Biochemist: A phenylalanine sits amid a greasy patch on our target, a nucleoside-diphosphate kinase from Eubacterium, with acidic residues nearby.

The target sequence is: MQSYCFIIFKPDALERHLVGPILKDFKEGGFIIELFDLREVTPELILEHYEEVIQKLGEDFKKQVLDYFVGKTMIPVIIAQEGPDAIANARKLVGNTDPSKAGEDTIRGYYGVDSLAAADAEGRIAKNLIHCCDSEGAFKRESRLWFDADVFNPDEMMEG

The starting binder, a 94-residue minibinder, is: SKEEKKKMFMFYLNQTLKALIKLIAVEDGPEALRKLKRLYKVFLQIRKQVRKNKSKLSPRDYKFLIRLLKRIIKYARRQIREQKKRNKANGIPN

Co-folded model of the target and the binder:
């Protein structure tokens, strides 16, 4: 029985050529790649992705999101793992949202160079390499957004 | 099977895309441009093979692969243009 997780390589991971090394870390953690796409980020796409966080944090965060992501390239990926815990296991491997607080054995701790404190001081979004969904509901919502609806249906994957 | 054929194309696309991303991050100059053009041609060949194998793929998988290839080919073409600009700015002919 496989379970699935949705991740996105963010622009800093691409620019620092970390996609390959990070995918190797997932493979060593027992994950396989089920699907990926390559997306140029539009304002509509990224604002929808961050909708809930923007509602909580307000217009300054919205501006930071648009400033950083629009026009960049990101790589959404569906990964799979044997057993029921792909999301929990992927989140453990990715580490703390703040790379400066992430454990050295996590992706953000090992590769990360930014911090929430530095980003806040500079009025910008923190660069933390990768997005990882936090629940099955988030998996469905986010993968539905980033993969085209006419060629991808997350309900079919979750039915297993 | 149709699922095996999809997985084969996804594997080739994954390997080639990783090579492209690494190349644009760490290489520059006329050698980088030559390698970019070579990778671009590989993506065109993968697209040709996907088209030739349309009957061996589900309609949904075929559409997905063609759309993914369109996005990757567009991205690769952009990277070639950017490399030509950098080479020209550094006094290197295209």
């Amino acid at each position: 029985m496989q379970s699935y997780c949705f991740i996105i390589f963010k622009p800093d991971a691409l620019e620092r050529h970390l996609v390959g090394p990070i995918l190797k870390d997932f493979k060593e953690g027992g994950f396989i790649i089920e699907l990926f796409d390559l997306r140029e980020v539009t304002p509509e796409l990224i604002l929808e992705h961050y909708e809930e966080v923007i509602q909580k944090l307000g217009e300054d965060f919205k501006k930071q999101v648009l400033d950083y992501f629009v026009g960049k390239t990101m790589i959404p990926v569906i990964i799979a793992q044997e057993g029921p815990d792909a999301i929990a296991n992927a989140r453990k491997l990715v580490g703390n949202t703040d790379p400066s607080k992430a454990g050295e054995d996590t992706i953000r701790g090992y590769y990360g160079v930014d911090s929430l404190a530095a980003a806040d001081a500079e009025g910008r979004i923190a660069k933390n390499l990768i997005h990882c969904c936090d629940s099955e509901g988030a998996f469905k919502r986010e993968s539905r957004l980033w993969f085209d609806a006419d060629v991808f249906n997350p309900d079919e994957m979750m039915e297993g | 099977s149709k699922e095996e054929k999809k997985k084969m194309f996804m594997f080739y696309l994954n390997q080639t895309l990783k090579a492209l991303i690494k190349l644009i991050a760490v290489e520059d100059g006329p050698e980088a441009l030559r390698k970019l053009k070579r990778l671009y041609k590989v993506f065109l060949q993968i697209r040709k093979q996907v088209r030739k194998n349309k009957s061996k793929l589900s309609p949904r998988d075929y559409k997905f692969l063609i759309r993914l290839l369109k996005r990757i080919i567009k991205y690769a073409r952009r990277q070639i243009r950017e490399q030509k600009k950098r080479n020209k700015a550094n006094g290197i002919p295209n």

How do they meet?

Structural biologist: The binder's first and third helices lie over that residue, the target's Phe36, and its neighbors Leu35 and Leu38. Every structure and binding effect here is a model's prediction, with no experimental measurement behind it. Each variant is compared with the reference, the best design so far.

Biochemist: What does binder Leu17 to Gln do?

Structural biologist: Predicted affinity is much lower. From the first helix, leucine rests against the target's Phe36 and Leu38. Glutamine instead hydrogen-bonds to the backbone of target Glu34, and the binder docks differently. A polar amide probably suits that greasy surface poorly.

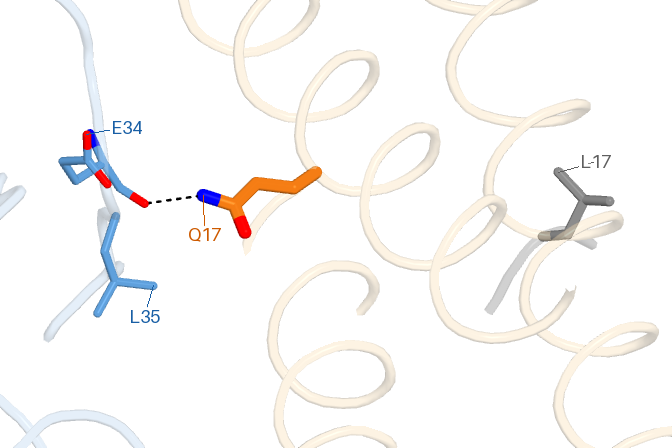
Binder Leu17 to Gln near target Glu34 and Leu35, with the old binder overlaid on the new pose, the old side chain gray, the new orange and target residues blue. Dashes in these pictures mark polar contacts in a single prediction; the discussion ignores those that don't recur across predictions.

Biochemist: And Arg67 to Met, Leu68 to Lys and Arg71 to Tyr, in the third helix?

Structural biologist: The calculation strongly disfavors them. Arg67 pairs with target Asp148 and Asp150, Leu68 touches Phe36 and Asp37, and Arg71 pairs with Asp37 and Asp148. In the variant's different pose, methionine has no lasting partner, lysine takes over Asp37 and tyrosine hydrogen-bonds to Glu40. Lost charge pairing may matter, but no mutation is isolated.

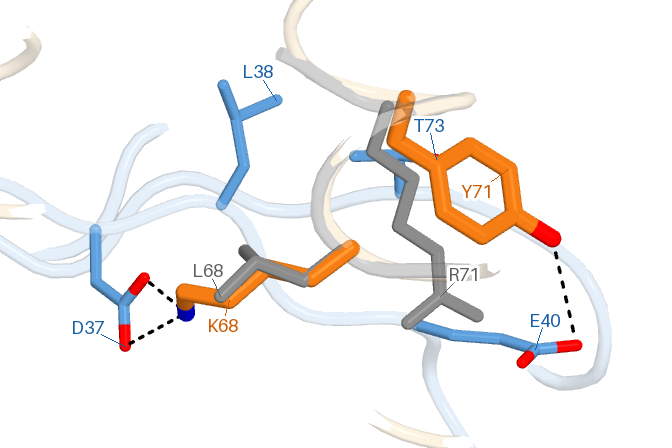
Arg71 to Tyr and Leu68 to Lys near target Asp37, Leu38 and Glu40, with the old binder overlaid on the new pose.

Biochemist: What about Arg60 to Lys, Phe64 to Leu and Leu68 to Val?

Structural biologist: They are expected to reduce affinity greatly. In the reference's third helix, Arg60 touches target Val151 and pairs with Glu156, while Phe64 nestles among Leu35, Phe147 and Val151. The variant has no reliable placement. Each mutation keeps the general chemistry but shrinks the side chain, perhaps loosening the fit.

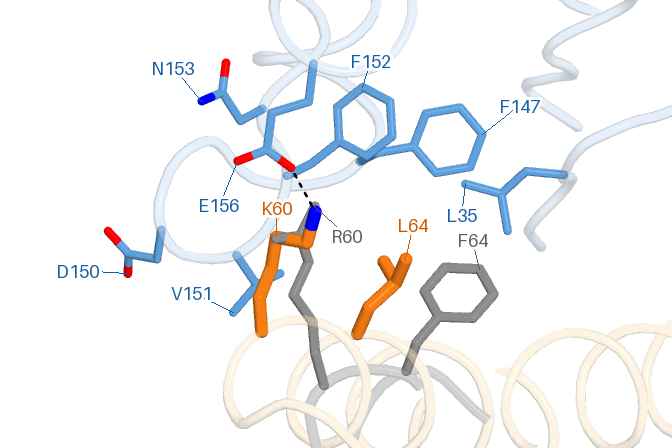
Arg60 to Lys and Phe64 to Leu near target Leu35, Phe147, Val151 and Glu156.

Biochemist: Suppose Leu17 goes to Glu?

Structural biologist: Predicted affinity is far lower. The pose changes, and glutamate only grazes target Ile33. Burying a charge against Phe36 and Leu38, where leucine sits, would presumably cost too much lost hydration.

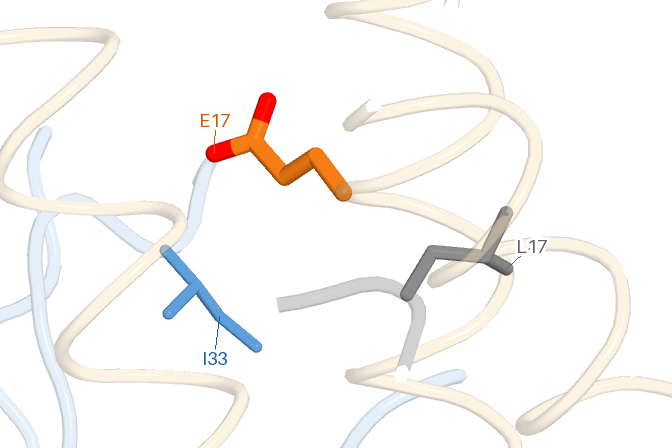
Leu17 to Glu near target Ile33, with the old binder overlaid on the new pose.

Biochemist: How does Phe64 to Arg fare?

Structural biologist: It is heavily disfavored by the calculation. Arginine still touches target Leu35 and Val151 and adds a hydrogen bond to the Val151 backbone, but loses Phe147. That bond seems a poor trade for an aromatic ring in a hydrophobic pocket.

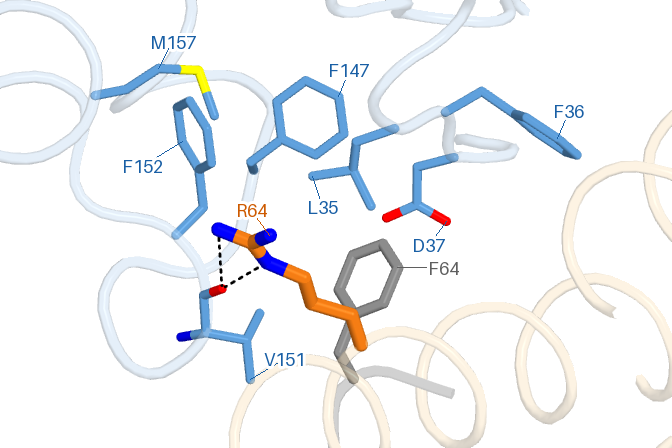
Phe64 to Arg among target Leu35, Phe147 and Val151.

Biochemist: Take Arg67 to Gln, Leu68 to Thr and Tyr75 to Phe.

Structural biologist: Expect a large reduction in affinity. No trustworthy pose emerges. Glutamine lacks the charge for the target's aspartates, threonine puts a hydroxyl where leucine meets Phe36, and phenylalanine removes one from Tyr75, which lies against target Leu38 and Thr73 farther along the third helix. Any of these could contribute.

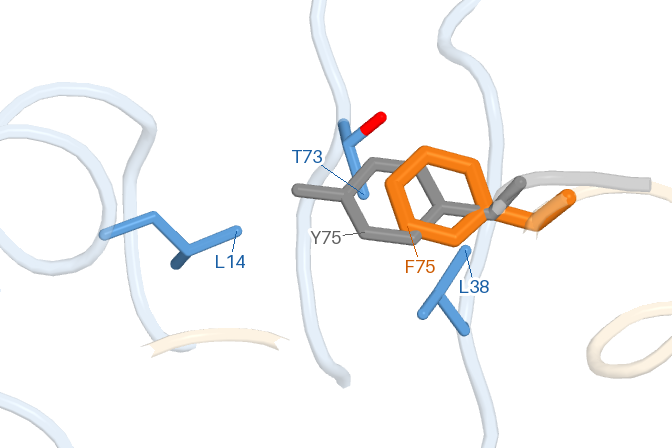
Tyr75 to Phe near target Leu14, Leu38 and Thr73.

Biochemist: What of Asn14 to Asp, Lys18 to Glu and Val26 to Ile?

Structural biologist: Predicted affinity is much lower. The reference has first-helix Asn14 and Lys18 against target Phe36 and Leu23, and Val26, in the following loop, against His17. The variant sits differently, with Glu18 pairing with target Lys27 and the other new residues finding no stable partner. Adding acids beside a hydrophobic surface may be the trouble, though their effects can't be separated.

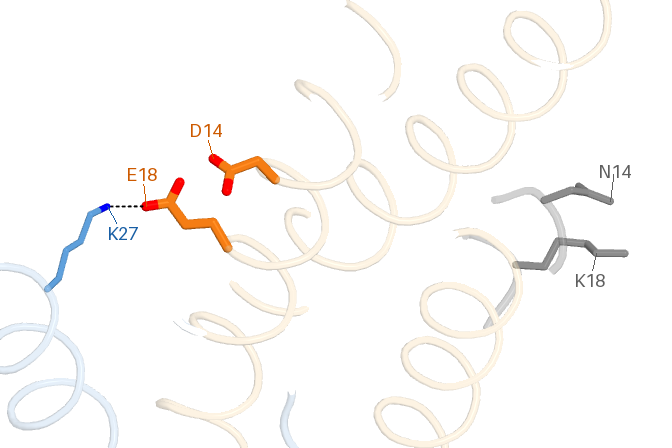
Lys18 to Glu and Asn14 to Asp with target Lys27, the old binder overlaid on the new pose.

Biochemist: And Arg60 to Phe, Phe64 to Leu and Arg71 to Ile?

Structural biologist: The calculation strongly disfavors this set and cannot place it with confidence. It removes the charges facing target Glu156, Asp37 and Asp148, plus the ring beside Phe147. Nonpolar side chains probably suit those acids badly, but the blame could be shared.

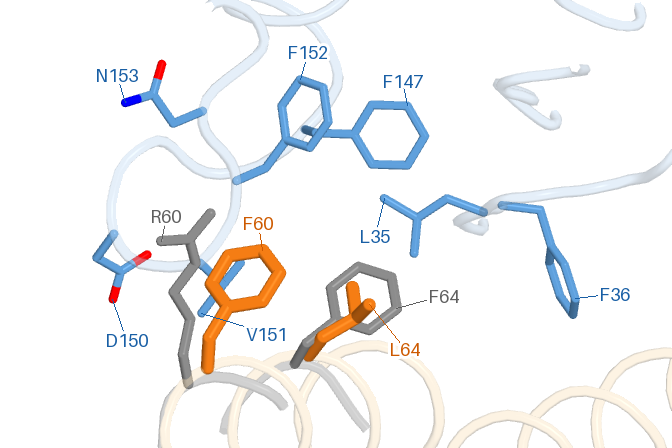
Phe64 to Leu and Arg60 to Phe near target Leu35, Phe147 and Val151, with the variant overlaid on the earlier pose.

Biochemist: What happens with Arg78 to Gln?

Structural biologist: Predicted affinity is essentially unchanged, so the reference stays. Arg78, late in the third helix, forms a salt bridge with target Glu40 and a hydrogen bond to Thr73, and glutamine keeps neither. Perhaps water competes well for these peripheral partners, leaving little net benefit to lose.

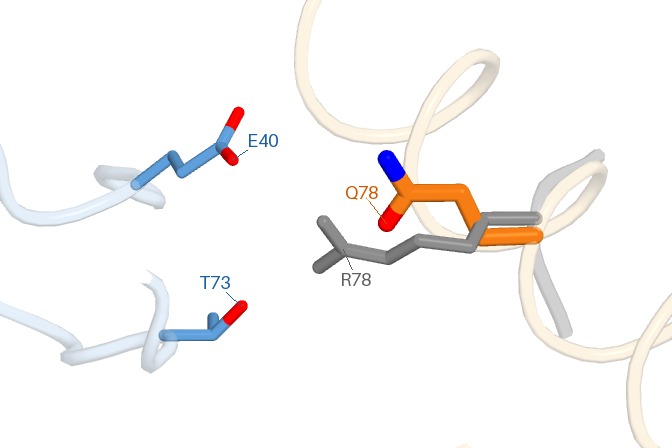
Arg78 to Gln near target Glu40 and Thr73.

Biochemist: And Ile24 to Val?

Structural biologist: That is expected to enhance affinity, and it becomes the reference. Neither side chain, late in the first helix, keeps in touch with the target, so the contacts don't explain the gain.

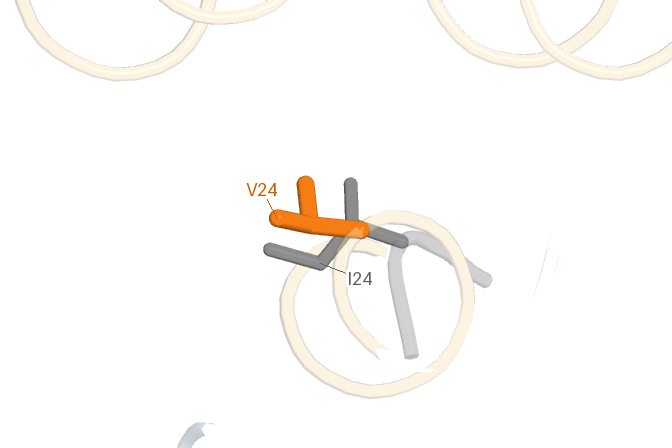
Ile24 to Val, with no target residue close enough to be drawn.

Biochemist: With Val24 carried forward, what about Leu13 to Met, Phe64 to Arg and Arg67 to Phe?

Structural biologist: Predicted affinity is far lower. First-helix Leu13 only brushes target Phe36 in the reference, and the variant has no dependable pose. Arg64 is already costly alone, and Phe67 cannot pair with aspartates, so we learn little about methionine.

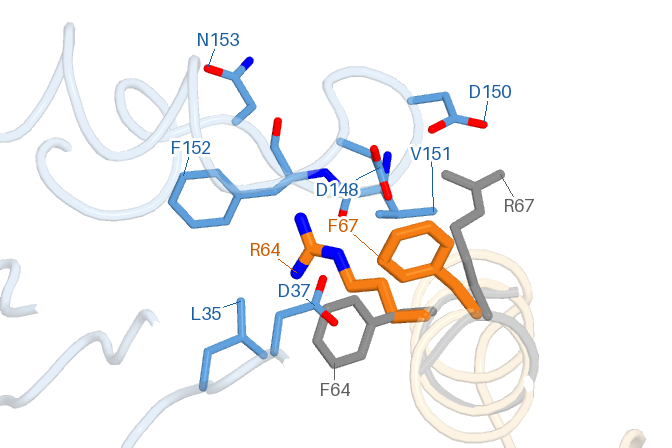
Phe64 to Arg and Arg67 to Phe near target Leu35, Asp148 and Val151, with the variant overlaid on the earlier pose.

Biochemist: How about Arg71 to Tyr by itself?

Structural biologist: It is expected to reduce affinity sharply, and the docking becomes uncertain. Arginine bridges target Asp37 and Asp148, which a neutral ring cannot do in the same way. That attraction apparently outweighs any repulsion from the target's nearby Arg39.

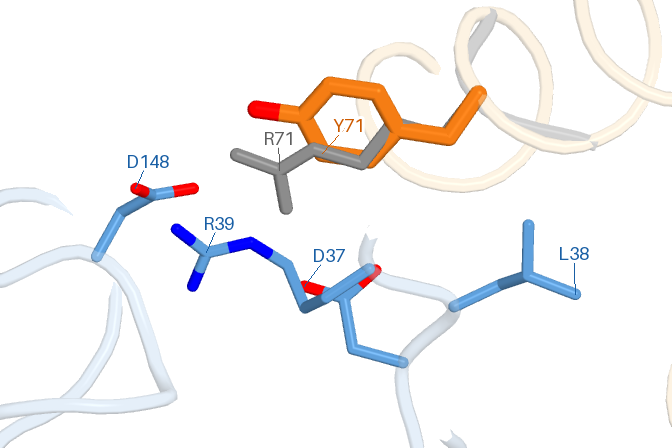
Arg71 to Tyr near target Asp37, Arg39 and Asp148, with the variant overlaid on the earlier pose.

Biochemist: And Lys63 to Leu?

Structural biologist: The calculation disfavors it by a wide margin, without settling on a pose. This third-helix lysine lays its stem against target Val151 and pairs its tip with Asp150. Leucine offers only the nonpolar part, probably a poor match for this acidic loop.

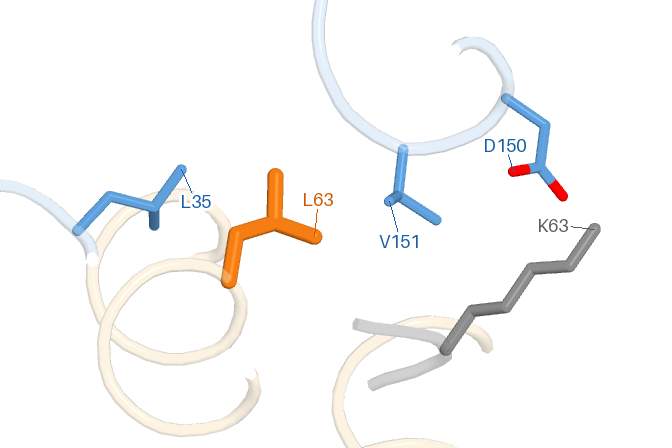
Lys63 to Leu near target Asp150 and Val151, with the variant overlaid on the earlier pose.

Biochemist: What does reversing a charge do, with Arg60 to Asp?

Structural biologist: Predicted affinity is much lower. Aspartate loses arginine's hold on target Val151 and Glu156. Binder Lys63 also lets go of Asp150, and a new salt bridge from binder Lys74 to target Glu40 doesn't compensate. Repulsion from the neighboring acids is a likely cause.

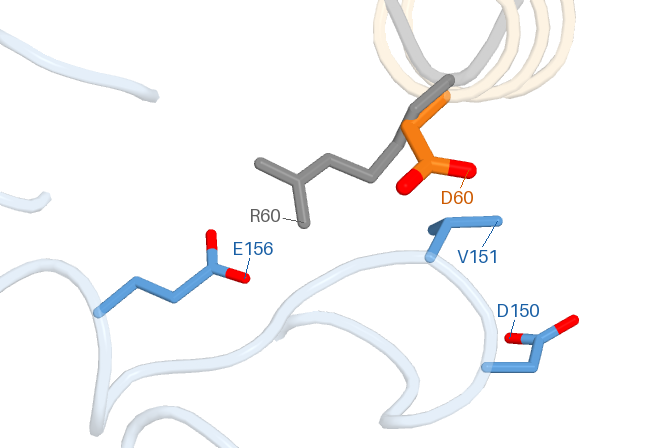
Arg60 to Asp near target Asp150, Val151 and Glu156.

Biochemist: And Leu17 to Lys?

Structural biologist: A large loss of affinity is expected, with no convincing pose. Amide, acid and base all fare badly here, suggesting that target Phe36 and Leu38 need a nonpolar partner.

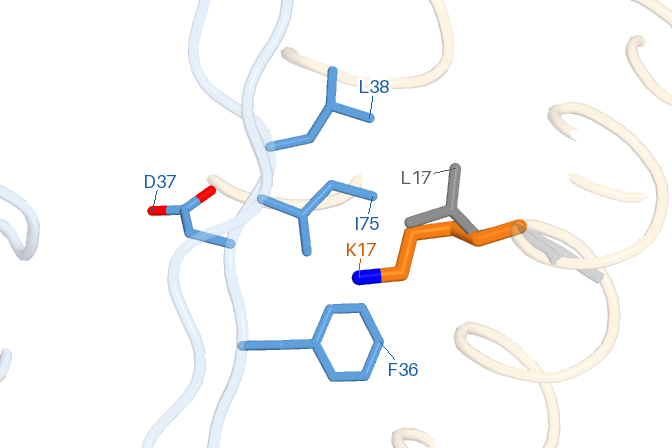
Leu17 to Lys near target Phe36, Leu38 and Ile75, with the variant overlaid on the earlier pose.

Biochemist: What about Arg60 to Phe alone?

Structural biologist: Predicted affinity is lower, though less drastically than with aspartate. The ring only skims target Asp150 and Val151, and the Glu156 salt bridge is gone. A neutral residue plausibly forfeits the attraction without adding repulsion.

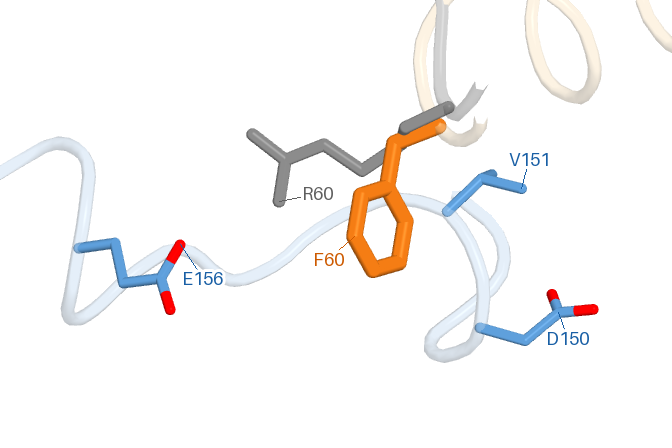
Arg60 to Phe near target Asp150, Val151 and Glu156.

Biochemist: And Ile21 to Ala, Arg67 to Lys and Leu68 to Ile?

Structural biologist: The calculation favors this variant, which becomes the reference. In the first helix, Ile21 touches target Leu14, whereas alanine just grazes Gly20 and Leu23. Lys67 keeps the salt bridge to Asp148 but not Asp150, and Ile68 still meets Phe36 and Asp37.

The pose shifts: binder Phe9 gains target Leu35, and binder Leu13 and Thr16 settle against Phe36, while binder Met10 and Asn14 lose their contacts there. The smaller alanine may let the helix reseat, but no single mutation can take the credit.

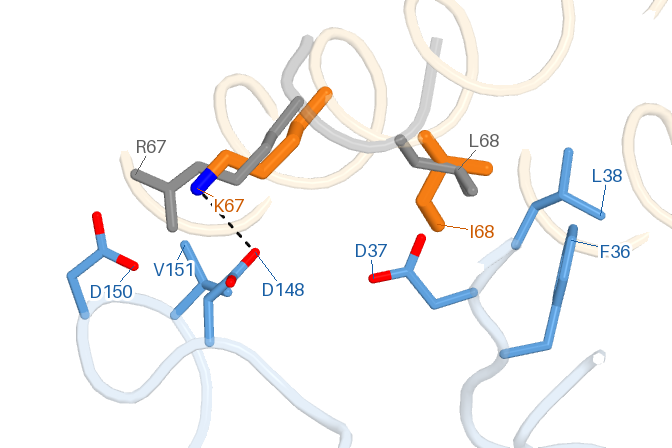
Arg67 to Lys and Leu68 to Ile near target Phe36, Asp37 and Asp148.

Biochemist: Which design is best overall?

Structural biologist: That one, carrying Ile21 to Ala, Ile24 to Val, Arg67 to Lys and Leu68 to Ile. Its predicted affinity is far higher than the starting binder's, and its interface is modelled with confidence. Val24 now reaches target Leu14 and Val19, with a backbone hydrogen bond to His17.

Its sequence is: SKEEKKKMFMFYLNQTLKALAKLVAVEDGPEALRKLKRLYKVFLQIRKQVRKNKSKLSPRDYKFLIKILKRIIKYARRQIREQKKRNKANGIPN

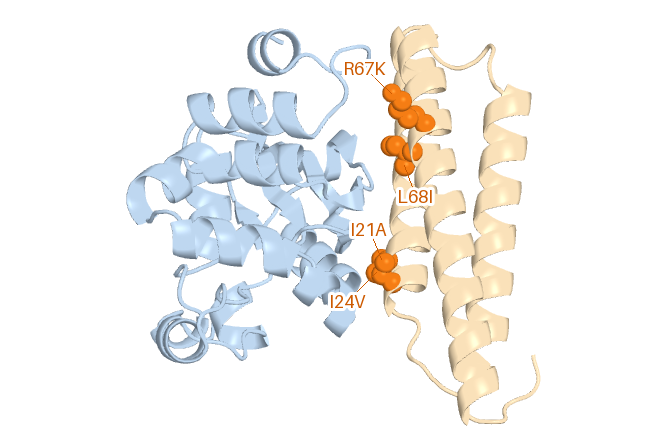
The whole final complex, with the target pale blue, the binder pale orange and side chains that differ from the start as orange spheres.

Biochemist: So what does this target want from a binder?

Structural biologist: The predictions favor a hydrophobic center bordered by positive charge. Binder Leu17 covers target Phe36, joined in the final pose by Leu13, Thr16, Leu20 and Ile68. Binder Phe64 fills the pocket of Leu35, Phe147 and Val151, while Ile72 and Tyr75 cover Leu38. The smaller Val24 is favored, as is Ala21 in combination.

Around that center, they favor binder Arg71 facing target Asp37 and Asp148, Arg60 facing Glu156, and a basic residue at 67, though that position only changes alongside others. Lys63 is preferred to leucine, even though the final pose keeps its Val151 contact without the Asp150 salt bridge. Arg78 appears dispensable.

The calculations argue against polar or charged residues at binder position 17, arginine at 64, uncharged replacements at 60, 63 or 71, and an acid at 60.